The target is the Phage-Barnase-EndoU-ColicinE5/D-RelE like nuclease 2 domain-containing protein from Bacillota, and the sequence used may be a single domain of it. Its binding site spans several strands and their adjoining loops, and mixes aromatic, aliphatic and charged side chains.

Target sequence: MDILPKKKKESATDPYTTANTMAALEFDANDVCEELKAITVKDYAETMFDDRNAAAPPFFVFYRNIQTKDVYIKVKIRDKATGKVFCVSFHFVRYPKPSPLPYEG

The binder is a nanobody (VHH) of 125 residues, numbered sequentially and not by an antibody scheme.

Starting design: QVQLVETGGGLVQTGGSLRLSCKASGRTSSIKSMGWFRQAPGKERDFVAKIILSGGSTTYADSVKGRFTISRDNASNMVYLLMNNLKPEDTAVYYCAAGSSALADATDEDDFDYWGQGTQVTVSS

The two are predicted to dock like this:
């Protein structure tokens, strides 16, 4: 599992970035990986297809509650055969998550 | 596939108002949101506002909340950004963007597939 750094410089004080969310949770990359492994279908929010390139792998978006806070998680499948993923975003929600989620029961 | 054309940029004094328009054309059936980003000289392109097309829910960057309003005309595939109480720090090239996410938190550049060429907004002090 790889956590992709943003090309843009992120604010050191913005709690809604991946870096600052991980710092606030006291998470390293292994902790993020364990959260990704714990994702179930009930956490699923949407699939984002690349409209310009239908052959490109889509992004999958999930929400998980971690330490009493909702976290927005966006991943892209790197390699289906090995199950490797890129974690593109892992940050506290700045904006309200949808309720209910599509498969939340 | 999808073309976005912005209009409405210009020069305005501090405290003034301006309305930007974005026309979407082409194969728009996969587009779930439209929005605006802006880029000041020497700075990165930042999220401004977006609207979710299937219900009209809006999301704003903190720096513009309460001053800017995004809206949509479903009949004409037009999205508007009404900018009130403009400040010199609002000076930027404003870009219309369209993407396939219906989530409020999808506010990064990579959440949007299509981009306009930009329109300049200059706020004089």
């Amino acid at each position: 599992m790889d956590i992709l750094p943003k090309k843009k410089k992120e604010s050191a004080t913005d709690p809604y970035t991946t870096a600052n969310t991980m710092a606030a949770l006291e998470f390293d990359a292994n902790d993020v990986c364990e959260e990704l492994k714990a994702i179930t279908v009930k956490d699923y929010a949407e699939t984002m297809f690349d409209d310009r390139n239908a052959a490109a792998p889509p992004f999958f978006v999930f929400y998980r509650n971690i330490q009493t806070k909702d976290v927005y998680i966006k991943v892209k499948i790197r390699d289906k055969a090995t199950g490797k993923v890129f974690c593109v975003s892992f940050h506290f929600v700045r904006y309200p998550k949808p309720s209910p989620l599509p498969y939340e029961g | 596939q999808v073309q976005l054309v912005e209009t409405g940029g210009g020069l305005v004094q501090t405290g003034g108002s301006l309305r930007l328009s974005c026309k979407a054309s082409g194969r728009t059936s996969s587009i779930k949101s439209m929005g605006w980003f802006r880029q000041a000289p020497g700075k990165e392109r930042d999220f401004v506002a977006k609207i979710i097309l299937s219900g009209g829910s809006t999301t704003y960057a903190d720096s513009v909340k309460g001053r800017f309003t995004i809206s949509r005309d479903n009949a004409s595939n037009m999205v508007y950004l009404l900018m009130n109480n403009l400040k010199p720090e609002d000076t930027a090239v404003y870009y219309c963007a369209a993407g396939s996410s219906a989530l409020a938190d999808a506010t990064d550049e990579d959440d949007f597939d299509y981009w306009g060429q930009g329109t300049q907004v200059t706020v004089s002090s």

All structures here are computed, and every effect on binding is a judgement drawn from the predicted interface, not a measurement. In the starting model, the binder's CDR3 makes most of the contacts, lying across target E46, M48, Y63, Y72 and K74 and reaching the loops around D51 and Y95. CDR1, CDR2 and the framework also touch the target. Each step makes one swap in the best design so far.

Step 1 is S101H, in CDR3, where the serine hydrogen-bonds to target E46 and rests against M48. Compared with the starting design, the variant is predicted to bind far more weakly. It cannot be placed reliably on the target, so its contacts are unknown. The imidazole ring is probably too bulky for a space that suits a small hydroxyl, and S101 stays.

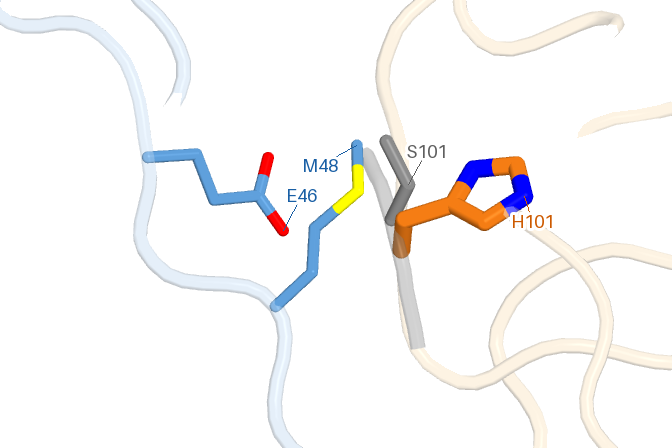
Close-up of S101H with target E46 and M48, showing the old side chain in gray, the new one in orange and the target's residues in blue. The close-ups each come from a single predicted structure, whose polar contacts are dashed; a bond that most other predictions lack is treated as absent in the text.

Step 2, A106G, removes a CDR3 methyl group from a residue that only grazes target Y72. With this swap, interaction with the target is expected to be favoured. Glycine has equally little contact with Y72, but the neighbouring binder T107 now lies against target Y95. A smaller, more flexible residue may let the loop settle more comfortably. A106G is carried forward.

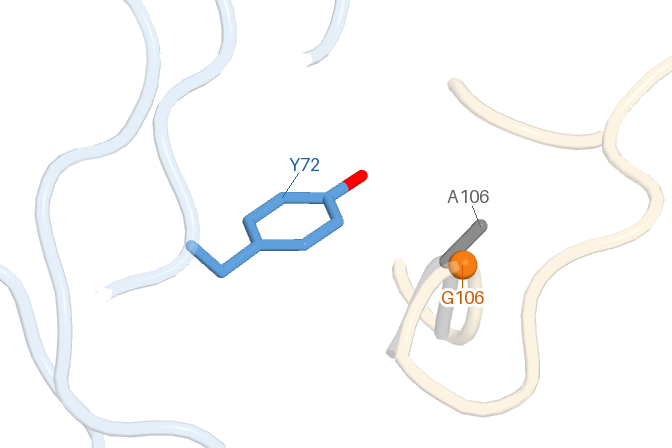
Close-up of A106G beside target Y72.

Step 3, L103V, shortens a CDR3 side chain that sits against target A45, E46, V61 and P98. The prediction places it about level with the best design so far. Valine keeps contact with E46 and P98, while binder D105 loses its hydrogen bonds to target Y63 and the Y95 backbone. A smaller aliphatic group appears sufficient here, but it offers no advantage, and leucine stays.

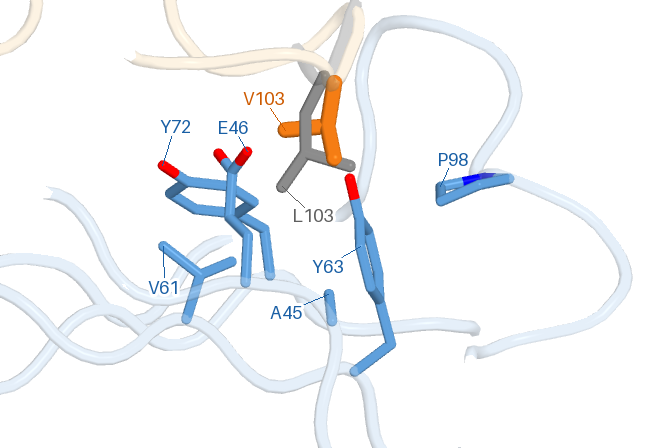
L103V among target A45, E46, V61, Y63, Y72 and P98.

Step 4, D110F, replaces a CDR3 aspartate that forms a salt bridge with target K74. Against the best design so far, the variant is modelled to bind more weakly. Phenylalanine lies against K74 and V88, and binder framework residues E44, R45 and D46 lose their hold on target K8. The new nonpolar contact apparently does not repay the lost charge pairing and framework contacts, so the swap is dropped.

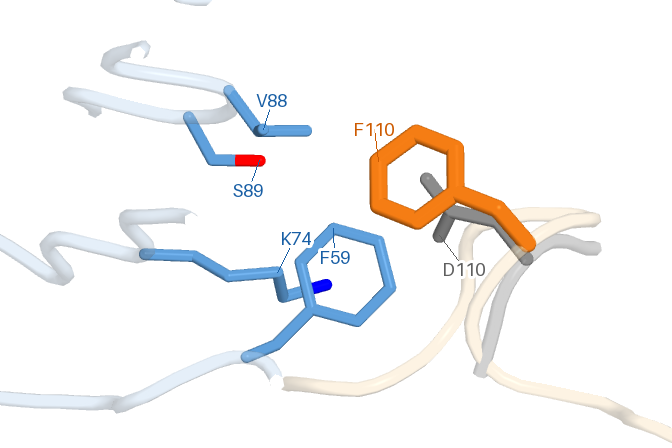
D110F with target F59, K74, V88 and S89.

Step 5 is D105L. This CDR3 aspartate hydrogen-bonds to target Y63 and to the backbone of R94 and Y95, and nestles among Y72, V93 and Y95. With leucine, interaction is predicted to be strongly disfavoured, and no dependable bound arrangement emerges. Leucine has a similar branched shape but no side-chain hydrogen-bond acceptor, which suggests that polar bonding matters at this position. D105 is retained.

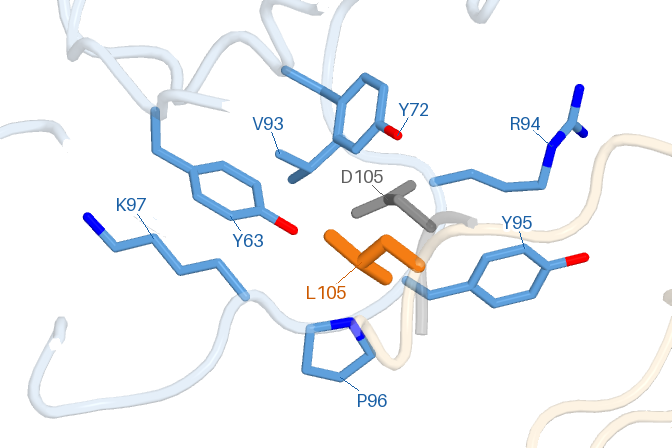
D105L laid onto the earlier design's pose, with target Y63, Y72, V93, R94 and Y95.

Step 6, D111Q, puts a neutral amide in place of a CDR3 carboxylate that pairs with target K74 and touches M48. The computed result falls far below the best design so far, and the variant's position on the target is uncertain. Loss of the negative charge beside K74 is a likely cause, although glutamine's extra length could also contribute. The aspartate stays.

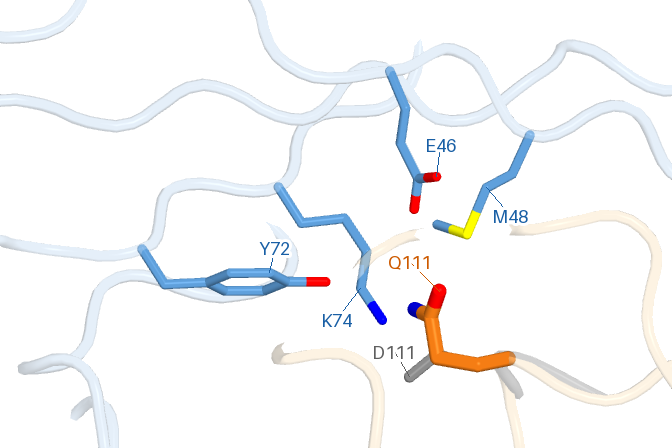
D111Q laid onto the earlier design's pose, with target E46, M48, Y72 and K74.

Step 7, G106V, adds a branched side chain where glycine scarcely meets target Y72. Relative to the best design so far, predicted binding is weaker. Valine presses against target M48 and Y72, but binder D108 and D110 lose their salt bridges to K74. The order of preference, glycine over alanine and valine, suggests that bulk or stiffness here disturbs the acidic stretch of the loop that follows. Glycine is kept.

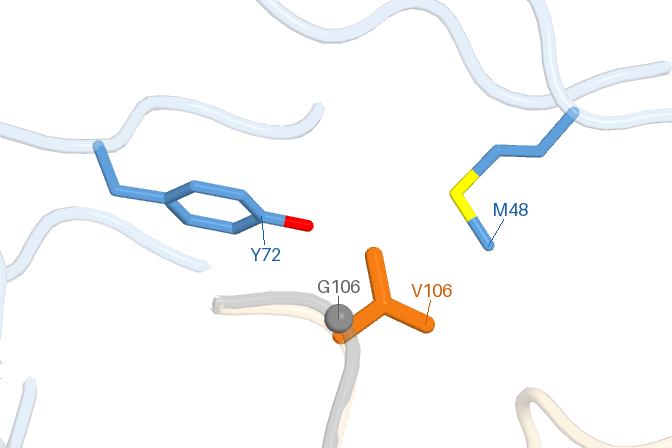
G106V beside target M48 and Y72.

Step 8, S100T, adds a methyl group to a CDR3 serine that hydrogen-bonds to the backbone of target F49. The modelled interaction is essentially unaffected. Threonine keeps that bond and also touches target D51. Elsewhere, binder D105 gains packing with target Y63 and binder D113 bonds to the D51 backbone, while A104 and D105 lose contacts with target Y95. The preserved hydroxyl probably explains the tolerance, and the swap is not adopted.

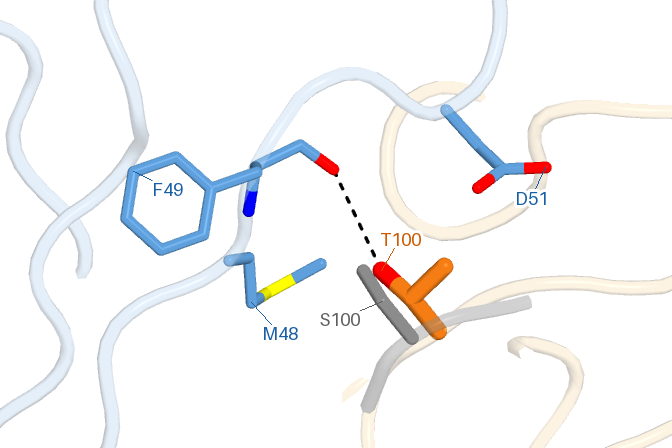
S100T with target M48, F49 and D51.

Step 9, L103I, moves the branch point of the leucine that contacts target A45, E46, V61 and P98. The calculation puts the variant roughly on a par with the best design so far. Isoleucine still meets E46 and P98, and exchanges A45 and V61 for Y63 and Y72. Together with the valine result, this suggests a patch that accepts several aliphatic shapes. Leucine remains.

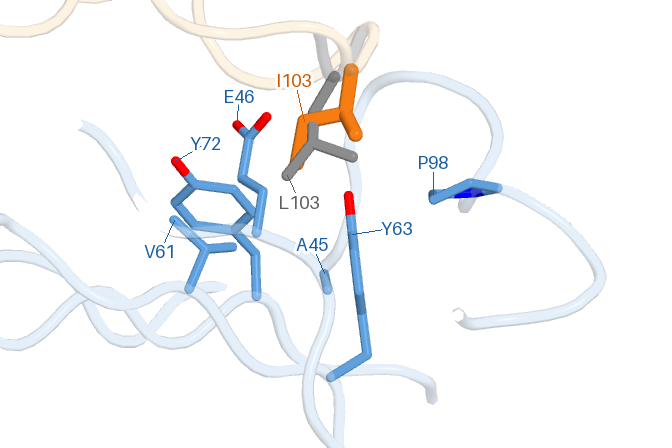
L103I among target A45, E46, V61, Y63, Y72 and P98.

Step 10 is D113Y. This CDR3 aspartate lies close to the like charge of target D50, touches D51 and bonds through its backbone to R52. The variant is predicted to bind more tightly than the best design so far. Tyrosine keeps the backbone bond and spreads over F49, D50 and R52, although binder T107 leaves target Y95 and binder D110 loses its bridge to K74. Relief of charge repulsion and added aromatic packing are both plausible causes, and this swap cannot separate them. D113Y is carried forward with A106G.

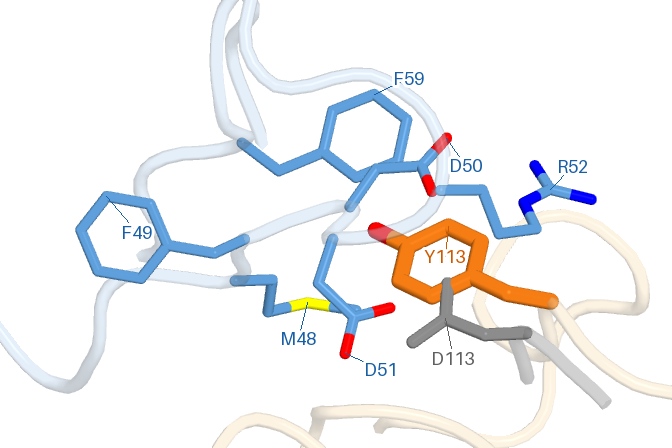
D113Y with target M48, F49, D50, D51, R52 and F59.

Step 11 makes D105L again, now in the A106G/D113Y design. The aspartate still bonds to target Y63 and the R94 and Y95 backbone, and contacts Y72, V93 and Y95. Interaction is again expected to be strongly disfavoured, with no trustworthy placement of the binder. The gain at position 113 evidently cannot make up for a nonpolar side chain at 105, and the swap is discarded.

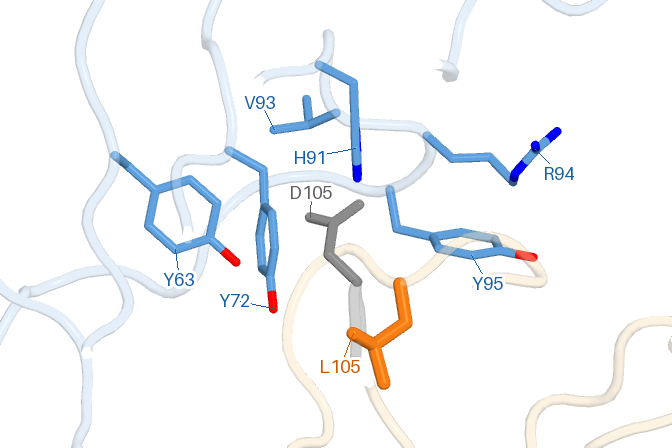
D105L with target Y63, Y72, H91, V93, R94 and Y95.

Step 12, A104G, trims a CDR3 alanine that rests on target Y95. The prediction ranks it below the best design so far. Glycine hardly reaches Y95, and binder D105 loses its bond to that residue's backbone, while binder D110 gains contact with target F59. Similar losses at Y95 are tolerated with S100T, so added loop flexibility may matter as well as the missing methyl. Alanine stays.

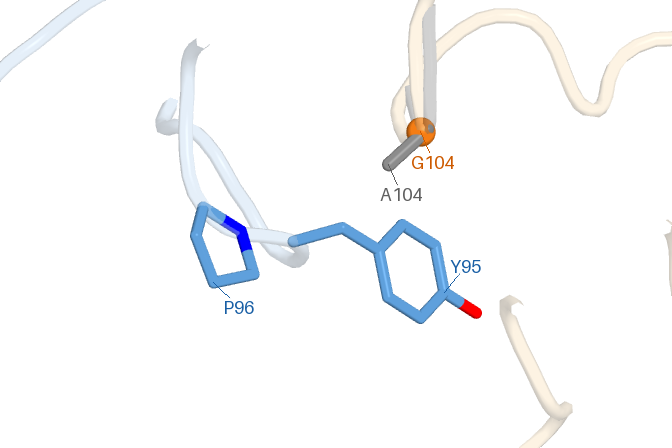
A104G beside target Y95 and P96.

Step 13, K32H, changes a CDR1 lysine that only brushes target T47. Set against the best design so far, the variant has weaker computed binding. Histidine makes no lasting target contact, while binder D110 regains its bridge to K74 and binder Y113 bonds to the M48 backbone. These contacts do not explain the decline. Lysine is retained.

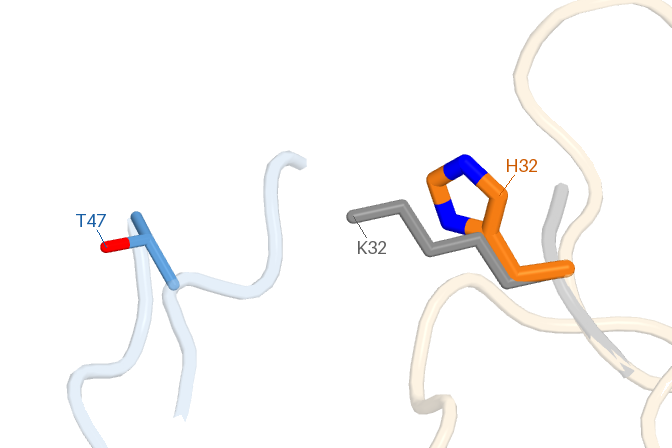
K32H near target T47.

Step 14, T28K, places a positive charge at a CDR1 position that has no consistent contact with the target. Interaction is predicted to be about unchanged. The lysine reaches target D51 but forms no salt bridge, and such a peripheral contact may be too exposed to water to contribute much. Threonine stays.

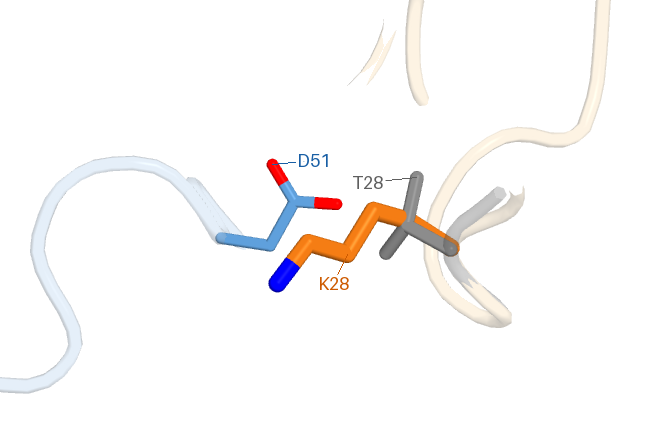
T28K near target D51.

Step 15, D105T, substitutes a small hydroxyl side chain for the carboxylate that bonds to target Y63 and the R94 and Y95 backbone. The modelled variant falls below the best design so far. Threonine keeps the Y63 bond and sits among Y63, Y72, V93 and Y95, but the backbone bonds are gone. Binder D110 gains bridges to target K6 and K74, and binder L103 leaves A45. Threonine seems to replace only part of the carboxylate's role, and it is not kept.

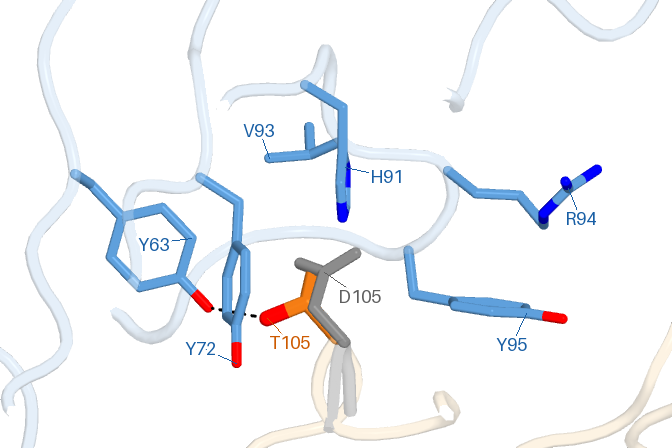
D105T with target Y63, Y72, H91, V93, R94 and Y95.

Step 16, D105Y, introduces an aromatic ring where the aspartate lies among target Y63, Y72 and Y95 and bonds to the loop backbone. Compared with the best design so far, binding is predicted to be far weaker. No reliable complex is obtained. Despite the aromatic surroundings, tyrosine is probably too large to fit, and its hydroxyl is unlikely to stand in for the carboxylate. The swap is dropped.

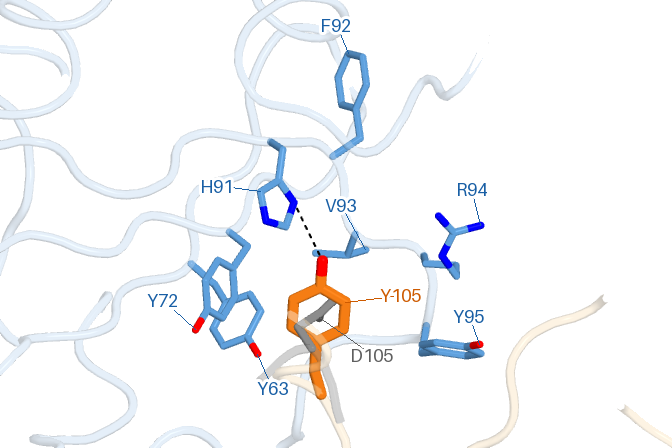
D105Y with target Y63, Y72, H91, F92, V93, R94 and Y95.

Step 17, D105E, lengthens by one methylene the same aspartate, with its bonds to target Y63 and the R94 and Y95 backbone. Under this swap, the computed interaction is favoured. Glutamate keeps the backbone bonds, gives up the Y63 bond and lies against Y72, H91, V93 and R94. Binder D62 gains a salt bridge to target R94, while S30 loses its bond to target D51 and L103 its contact with A45. The longer chain may present the carboxylate to the backbone more comfortably. Since threonine keeps the Y63 bond yet fares worse, the backbone bonds appear to matter more. D105E is carried forward.

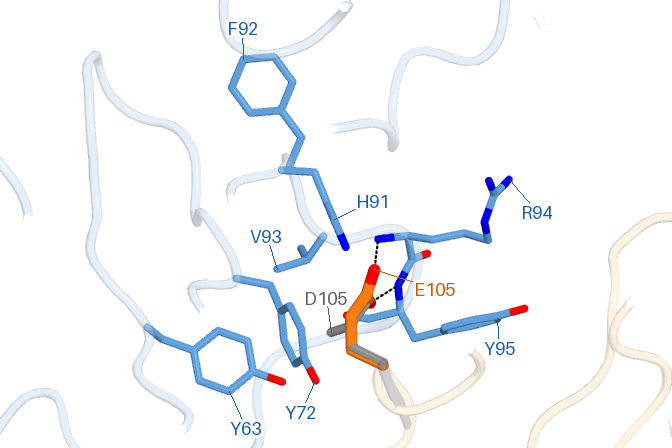
D105E with target Y63, Y72, H91, F92, V93, R94 and Y95.

Step 18, E105P, puts proline in place of the glutamate that bonds to the target R94 and Y95 backbone and touches Y72, H91 and V93. The prediction places it far below the best design so far. Proline contacts only Y95 and P98. Binder D62, S100 and L103 lose contacts with target R94, M48 and V61, respectively, although S30 and L103 gain others. The missing carboxylate and a constrained backbone probably both contribute. Glutamate stays.

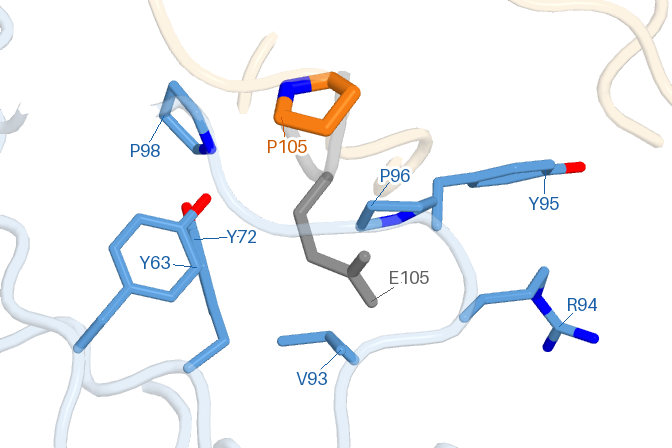
E105P with target Y63, Y72, V93, R94, Y95, P96 and P98.

Step 19, G55S, adds a small polar side chain at a CDR2 position with no persistent target contact. The variant and the best design so far are expected to bind about equally. Serine does not engage the target either, which probably explains the lack of effect. The swap is not adopted.

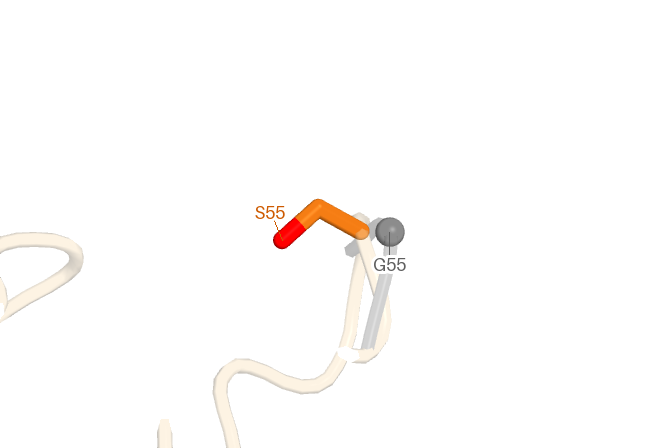
Close-up of G55S, with no target residue near enough to be drawn.

The best design overall is D105E/A106G/D113Y. Its interface is modelled with confidence, and it is predicted to bind far better than the starting design. Each of its swaps improved the prediction when added singly to the preceding best design.

Final design: QVQLVETGGGLVQTGGSLRLSCKASGRTSSIKSMGWFRQAPGKERDFVAKIILSGGSTTYADSVKGRFTISRDNASNMVYLLMNNLKPEDTAVYYCAAGSSALAEGTDEDDFYYWGQGTQVTVSS

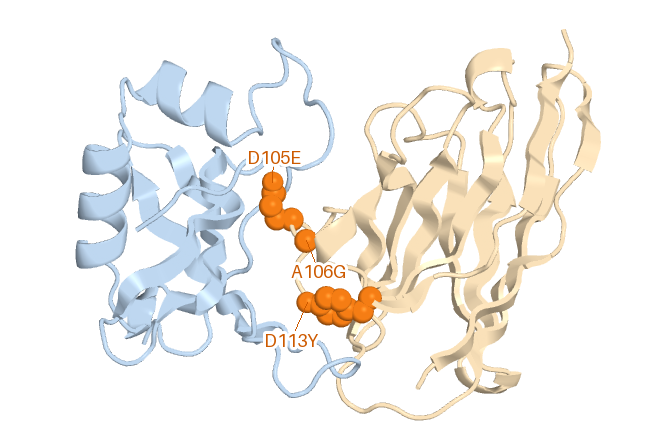
The whole final complex, with the target in pale blue, the binder in pale orange and the side chains that differ from the start as orange spheres.

For this target, the predictions favour an interface carried by CDR3, with acidic side chains in specific places. Binder position 105 does best with a carboxylate directed at the backbone of target R94 and Y95, and glutamate is preferred to aspartate. Aspartates are also favoured at 111 and, less strongly, 110, near target K74, while binder D108 pairs with K6 and K74 in the final model. At 113, beside target F49 and the acidic D50, tyrosine is preferred to another negative charge.

Around these positions, the predictions favour small residues: serine or threonine at 100, serine at 101, alanine at 104 and glycine at 106. Position 103 accepts leucine, isoleucine or valine. Framework contacts with target K8, R94 and Y95 complete the modelled interface, but no swap tests them directly. Outside CDR3, lysine is preferred to histidine at 32 for unclear reasons, and the swaps at 28 and 55 make little difference. The changes to avoid, on these predictions, are leucine, tyrosine, proline or, less severely, threonine at 105, loss of the charge at 110 or 111, added bulk at 101 or 106, and glycine at 104.